A glutamate on a strand, close to a tyrosine and a patch of nonpolar side chains, marked the site chosen for a nanobody on a bacterial DUF427 domain-containing protein.

Target sequence: MARAVWNGQVIAESDVTEVVDGNHYFPPASLKREFFKPSAMTSVCGWKGTAEYLSIEVDGKVNVDAAWYYATPKEKAANIKDHVAFWKGVTVEATAGQIAKDSGASGVCSPDSSSQGD

Starting nanobody sequence: QVQLQESGGGLVQAGGSLRLSCAASGSIDDNMRVGWYRQAPGKQRELLASIVSAVRKNYADSVKDRFTISRDNAKNTVYLQINSLKPEDTAVYYCNSGTWTDSGGLVIYWGQGTQVTVSS

Predicted complex (target, then binder):
Amino acid sequence: MARAVWNGQVIAESDVTEVVDGNHYFPPASLKREFFKPSAMTSVCGWKGTAEYLSIEVDGKVNVDAAWYYATPKEKAANIKDHVAFWKGVTVEATAGQIAKDSGASGVCSPDSSSQGD
Amino acid sequence: QVQLQESGGGLVQAGGSLRLSCAASGSIDDNMRVGWYRQAPGKQRELLASIVSAVRKNYADSVKDRFTISRDNAKNTVYLQINSLKPEDTAVYYCNSGTWTDSGGLVIYWGQGTQVTVSS
Repeated sequence: MARAVWNGQVIAESDVTEVVDGNHYFPPASLKREFFKPSAMTSVCGWKGTAEYLSIEVDGKVNVDAAWYYATPKEKAANIKDHVAFWKGVTVEATAGQIAKDSGASGVCSPDSSSQGD
Repeated sequence: QVQLQESGGGLVQAGGSLRLSCAASGSIDDNMRVGWYRQAPGKQRELLASIVSAVRKNYADSVKDRFTISRDNAKNTVYLQINSLKPEDTAVYYCNSGTWTDSGGLVIYWGQGTQVTVSS
């Protein structure tokens, strides 16, 4: 069981996540739609591919680009295609039993700073 | 539920231009993200441009000076203008959009693609 929590609300919840580079990647079906807004932000990871972003909005507060996913992952990251990970103060609560599927490729990528004003 | 259909591809000479269309059968909310991608044979599908509303646009560095994304809400269509075409732009071009199911989950829908072939 994994839960993503921001501003007092559970915004995603799943019994199964993929754990890659220490990030829980939630199945896209597990996201609670009312909390997510689209974004045009992208970033590039050398071994995972191009990350695309969502913003989070809870009770009128917005966490810009606080979620990312890979719609076109490279081969070694195929297990996380369209799965969503979180940063920028989103808390991920998880219990035992998650299976990490890190491929061990050429390093760790995290989203870049969201200093762009989207 | 949204269905996407690309059109506007074809054979064009190097230095030429095409306007690709991504038409939706369902409503494309101005706040829905639409992305344009391409995939050459044997290569990974790559993001070229994305649009959220009329003003929030992003481009891959490789195409930012030649490609322009826009949308026409009255026609439920997102366009990709591709200029100064080179043989290396030869690929199948796809659009996608994210939508939310009745149960609340996110689903990414892809079109079937349109072929662009650039001759030297």

Every structure and outcome here was computed, with no laboratory measurement. Numbering runs sequentially along each chain rather than by an antibody scheme.

In the starting model, the binder's Arg33, Tyr37 and Leu47 met that glutamate, target Glu52. CDR2 lay along target Pro38 to Thr42, while framework residues covered target Thr72. CDR3 reached target Pro28, Leu31, Arg33, Phe36 and Asp82. This design was the first running best.

The first trial made R33I in CDR1, and predicted affinity sank far below the running best. The binder's arginine had formed a salt bridge with target Glu52. Isoleucine is short and uncharged, which may explain why the variant could not be placed reliably.

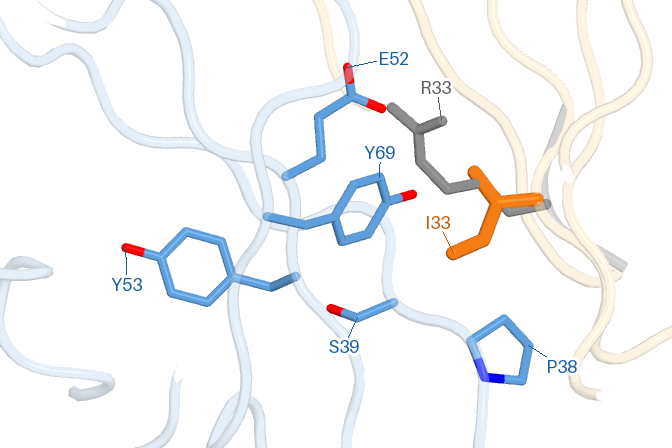
R33I overlaid on the earlier pose, with the old side chain gray, the new one orange and target residues, including Ser39, Glu52 and Tyr69, blue. Each close-up shows one of several predicted models, with close polar atoms joined by dashes; the text follows the consensus of the predictions, so the two can differ.

L106F, in CDR3, greatly improved predicted binding. Leucine had offered a backbone hydrogen bond to target Pro28. Phenylalanine kept it and also packed against target Pro28, Leu31, Leu54 and Tyr69. The broad ring apparently filled a nonpolar patch, outweighing the loss of a hydrogen bond from binder Thr101 to target Arg33. The substitution was carried forward.

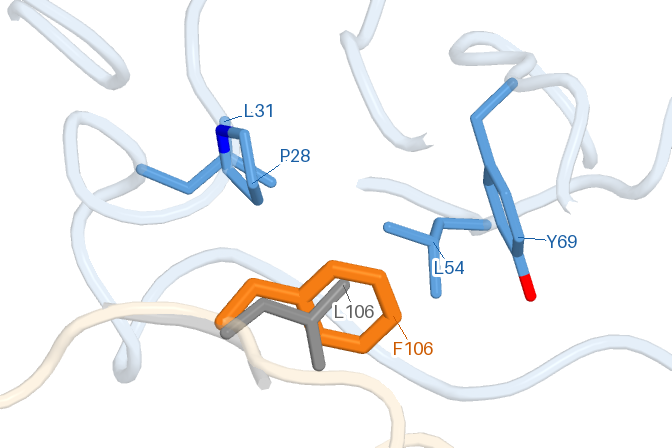
L106F beside target Pro28, Leu31, Leu54 and Tyr69.

Against the target, the V52T variant was predicted to perform far worse than the running best. Both side chains at this CDR2 position rested on target Pro38, Ser39 and Ala40, and the variant even gained contacts elsewhere. The contacts did not explain the drop, though burying threonine's hydroxyl may have been costly.

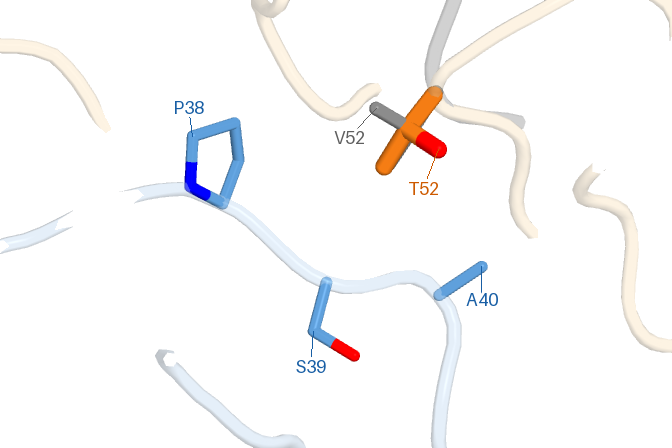
V52T beside target Pro38, Ser39 and Ala40.

The R33Q variant's computed affinity fell far below the running best. There, binder Arg33 had both paired with target Glu52 and hydrogen-bonded to the backbone of target Ser39. Glutamine instead lay against target Lys37 and Pro38 in a different binding pose, suggesting that polarity could not replace charge.

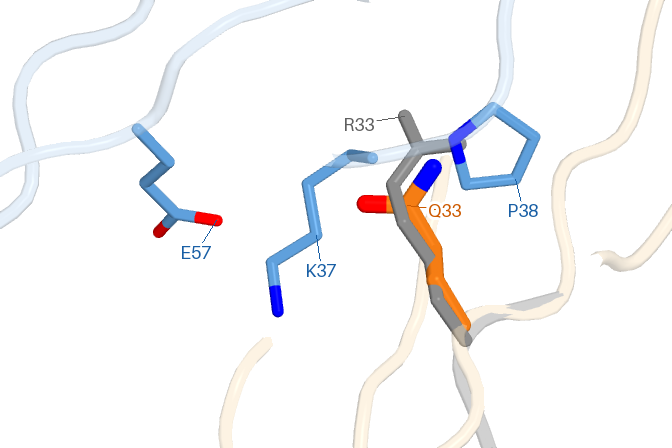
R33Q near target Lys37, Pro38 and Glu57, with the old binder overlaid on the new pose.

F106V and I108L together severely impaired modelled binding. Binder Phe106 had covered the nonpolar patch, and its CDR3 neighbor Ile108 had touched target Tyr69 and Asp82. The variant had no dependable pose. Losing the ring was a plausible cause, but the two effects could not be separated.

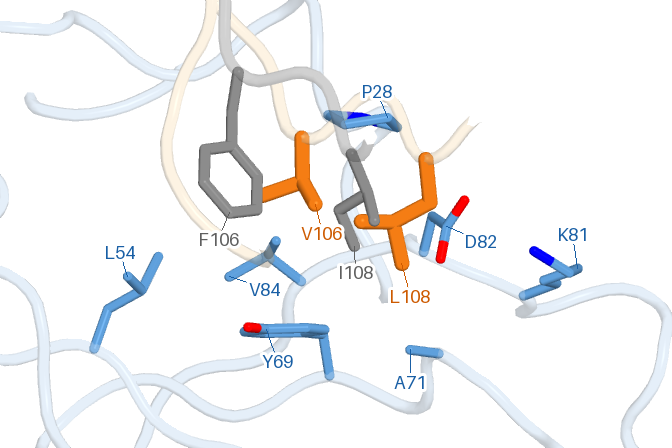
F106V and I108L overlaid on the earlier pose near target Pro28, Leu54, Tyr69 and Asp82.

With N31Y and I108L, the nanobody was expected to perform worse than the running best. Position 31 in CDR1 only grazed target Pro38 before and after. Leu108 retained the packing against target Tyr69 and Asp82 and added Ala71. These contacts offered no clear reason for the decline, and neither substitution could be singled out.

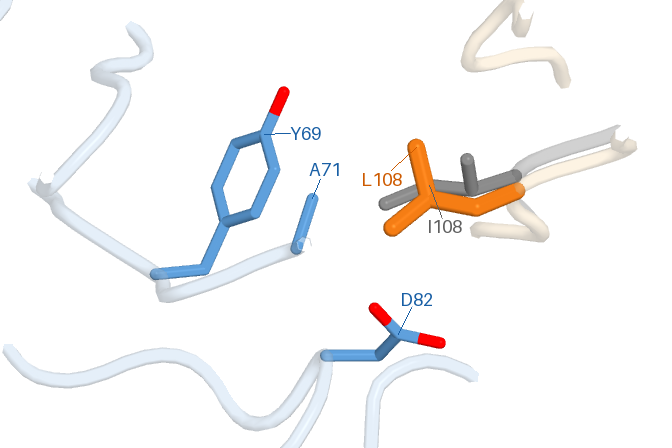
I108L beside target Tyr69, Ala71 and Asp82.

The R33Y variant's predicted affinity dropped far below the running best. The links to target Glu52 and Ser39 gave way to packing against Lys37 and Pro38 as the binder changed pose. An aromatic ring seemed no better than glutamine at standing in for a positive charge.

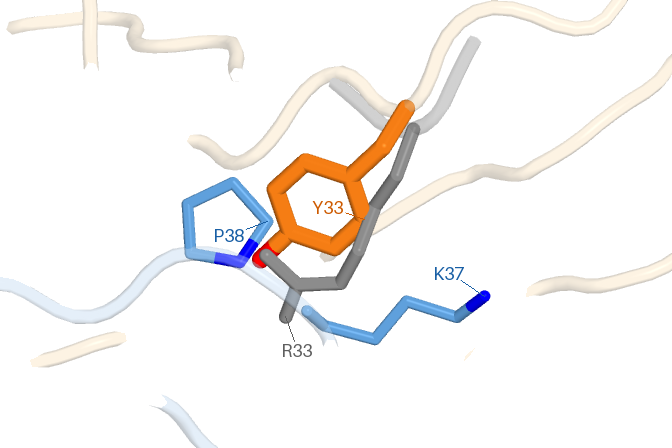
R33Y near target Lys37 and Pro38, with the old binder overlaid on the new pose.

G105Y, in CDR3, sharply weakened computed binding. Glycine had brushed target Pro28, Ala29 and Leu31. Tyrosine packed against Ala29, but despite gains elsewhere, binder Phe106 lost its backbone hydrogen bond to target Pro28. A side chain here probably disturbed the loop's close approach to the target's helix.

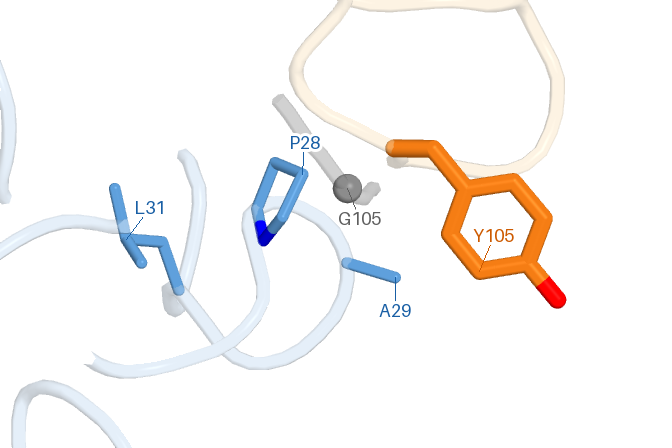
G105Y beside target Pro28, Ala29 and Leu31.

The W100Q variant performed far worse than the running best in the prediction. This CDR3 tryptophan had spanned target Leu31, Arg33 and Phe36. Glutamine offers much less nonpolar surface, a likely reason that no convincing complex emerged.

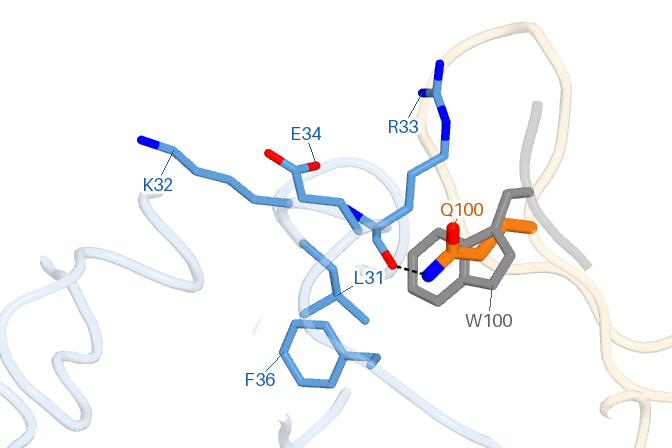
W100Q with target Leu31, Arg33 and Phe36.

With V52Y and W100D, expected affinity sank far below the running best. A bulky ring replaced the valine against target Pro38 to Ala40, and a small acid replaced the tryptophan against target Leu31 and Phe36. Either change could have accounted for the variant's uncertain placement.

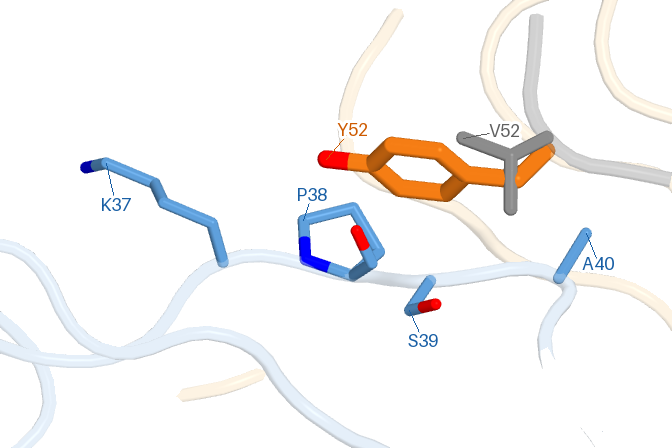
V52Y overlaid on the earlier pose near target Pro38, Ser39 and Ala40.

R56N, in CDR2, left predicted binding about where it was. Arginine had hydrogen-bonded to the backbone of target Pro38, whereas asparagine scarcely reached target Ala40. That bond therefore seemed dispensable, and the running best stayed unchanged.

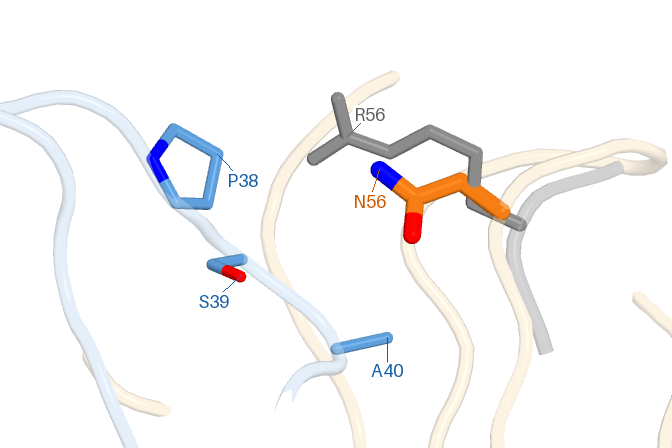
R56N beside target Pro38, Ser39 and Ala40.

Against the target, the N58H variant was modelled as performing worse than the running best. Like asparagine, histidine at this CDR2 position lay against target Ala40 and hydrogen-bonded to Thr42, and it added packing against Thr42. The contacts left the decline unexplained.

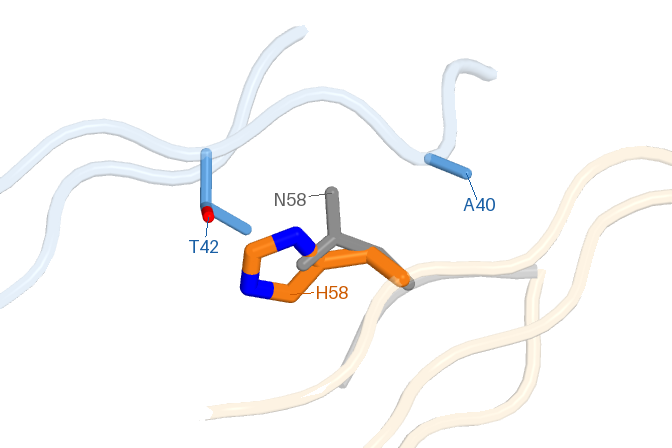
N58H beside target Ala40 and Thr42.

The G105K variant's computed affinity fell far below the running best. Lysine pressed against target Ala29, which glycine had only skimmed, and the backbone bond between binder Phe106 and target Pro28 again disappeared. The same result from two unlike side chains pointed to a need for glycine's small size or backbone freedom.

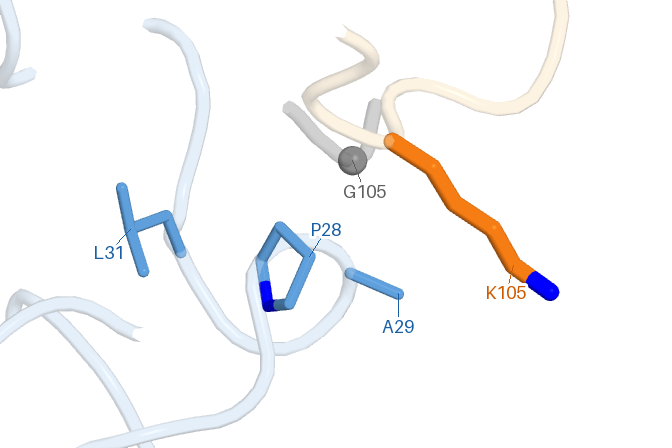
G105K beside target Pro28, Ala29 and Leu31.

N96A, at the base of CDR3, greatly impaired predicted binding. Asparagine had made only glancing contact with target Ala71, yet the variant could not be positioned with confidence. So slight a contact did not explain the loss; the asparagine may have supported the loop's shape.

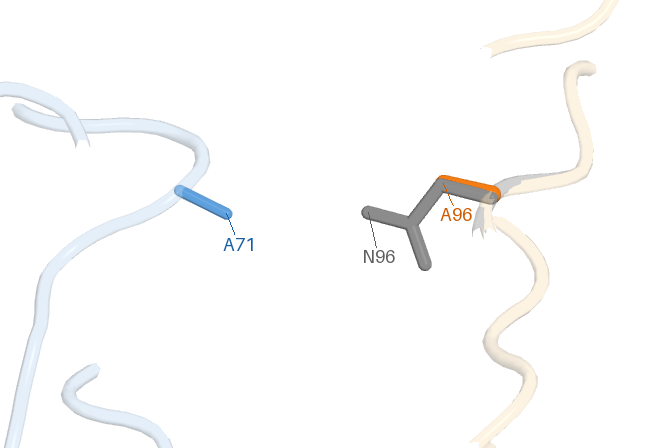
N96A overlaid on the earlier pose near target Ala71.

The variant carrying G105N and F106L was predicted to perform far worse than the running best. It gave up both the glycine beside target Ala29 and the ring on the nonpolar patch, and no reliable pose remained. Earlier trials suggested that both changes could have contributed.

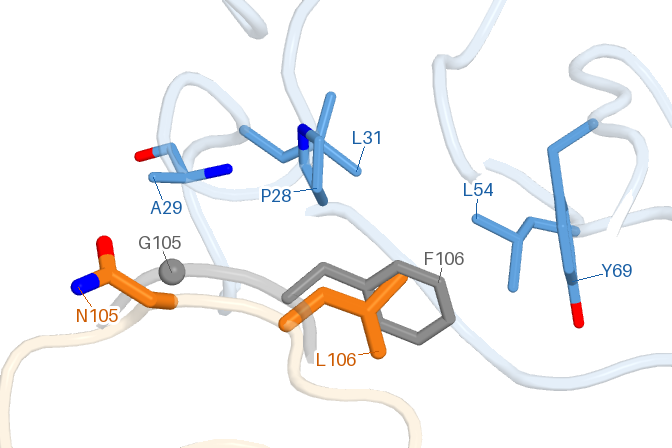
G105N and F106L with target Pro28, Ala29, Leu31, Leu54 and Tyr69.

With R33K and R56D, predicted affinity rose above the running best. Lysine preserved the salt bridge to target Glu52 and the bond to the Ser39 backbone, and it added a hydrogen bond to target Tyr69. Asp56 bonded to the backbone of target Ala40, where arginine had bonded to that of Pro38. Binder Gln44 also met target Lys74. Retaining the charge probably let lysine serve where neutral residues had not, but neither substitution could take sole credit. Both were carried forward.

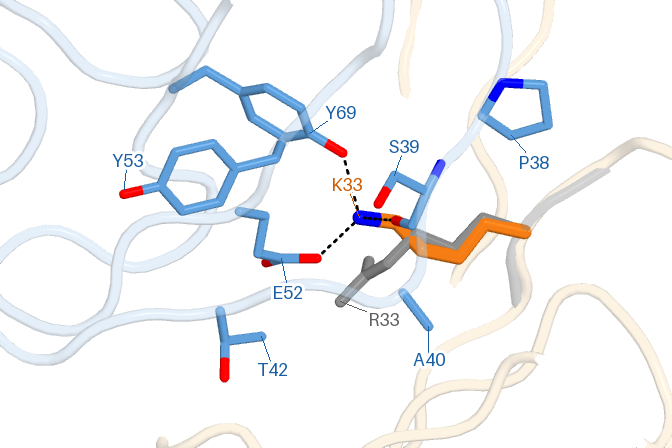
R33K beside target Ser39, Glu52 and Tyr69.

G98A, in CDR3, improved modelled binding. Glycine had made no consistent contact, and alanine only brushed target Tyr69. However, binder Phe106 now reached target Val84 and binder Ile108 reached target Ala71, while binder Leu47 and Ser50 lost contacts with target Thr42 and Ala40, respectively. The methyl group may have acted indirectly by settling the loop. This variant became the running best.

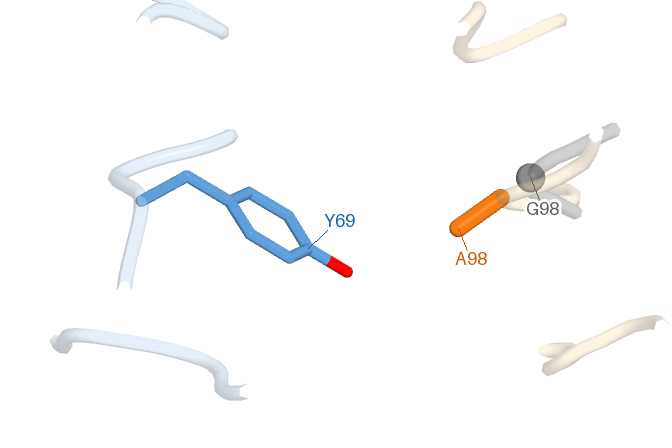
G98A beside target Tyr69.

Against the target, the I108H variant was expected to perform far worse than the running best. Histidine kept isoleucine's contacts with target Tyr69 and Ala71 but lost Asp82. Binder Phe106 also lost its packing against target Leu31 and Val84, as did binder Trp110 against target Ala71. The flat, polar ring seemed to unsettle the surrounding nonpolar cluster.

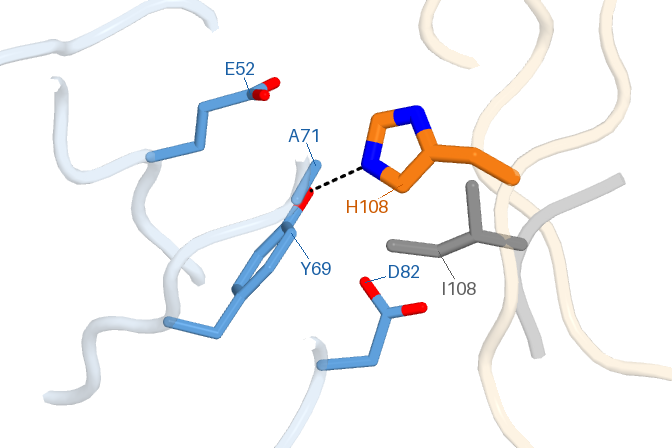
I108H beside target Glu52, Tyr69, Ala71 and Asp82.

The best design overall carried R33K, R56D, G98A and L106F. It was predicted to bind far better than the starting nanobody, and its interface was modelled with confidence.

Final nanobody sequence: QVQLQESGGGLVQAGGSLRLSCAASGSIDDNMKVGWYRQAPGKQRELLASIVSAVDKNYADSVKDRFTISRDNAKNTVYLQINSLKPEDTAVYYCNSATWTDSGGFVIYWGQGTQVTVSS

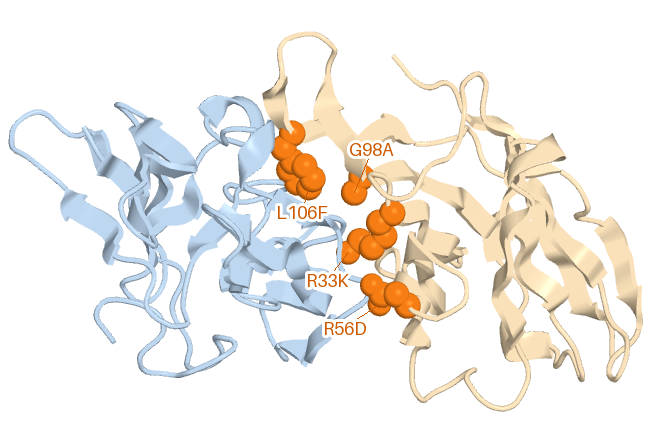
The final complex, with the target pale blue, the binder pale orange and the side chains changed from the start as orange spheres.

For this target, the predictions favored a positive charge at binder position 33, facing target Glu52, and a phenylalanine at 106 on the patch formed by target Pro28, Leu31, Leu54, Tyr69 and Val84. They also favored the binder's broad Trp100 against target Leu31 and Phe36, and its branched, nonpolar Val52 and Ile108. Within CDR3, Gly105, Asn96 and Ala98 were preferred despite little direct contact, perhaps because they shaped the loop. Binder position 56 tolerated change, whereas 58 did better with asparagine than histidine. The choices to avoid, by these predictions, were a neutral residue at 33, smaller side chains at 100 or 106, polar replacements at 52 or 108, and added bulk at 105.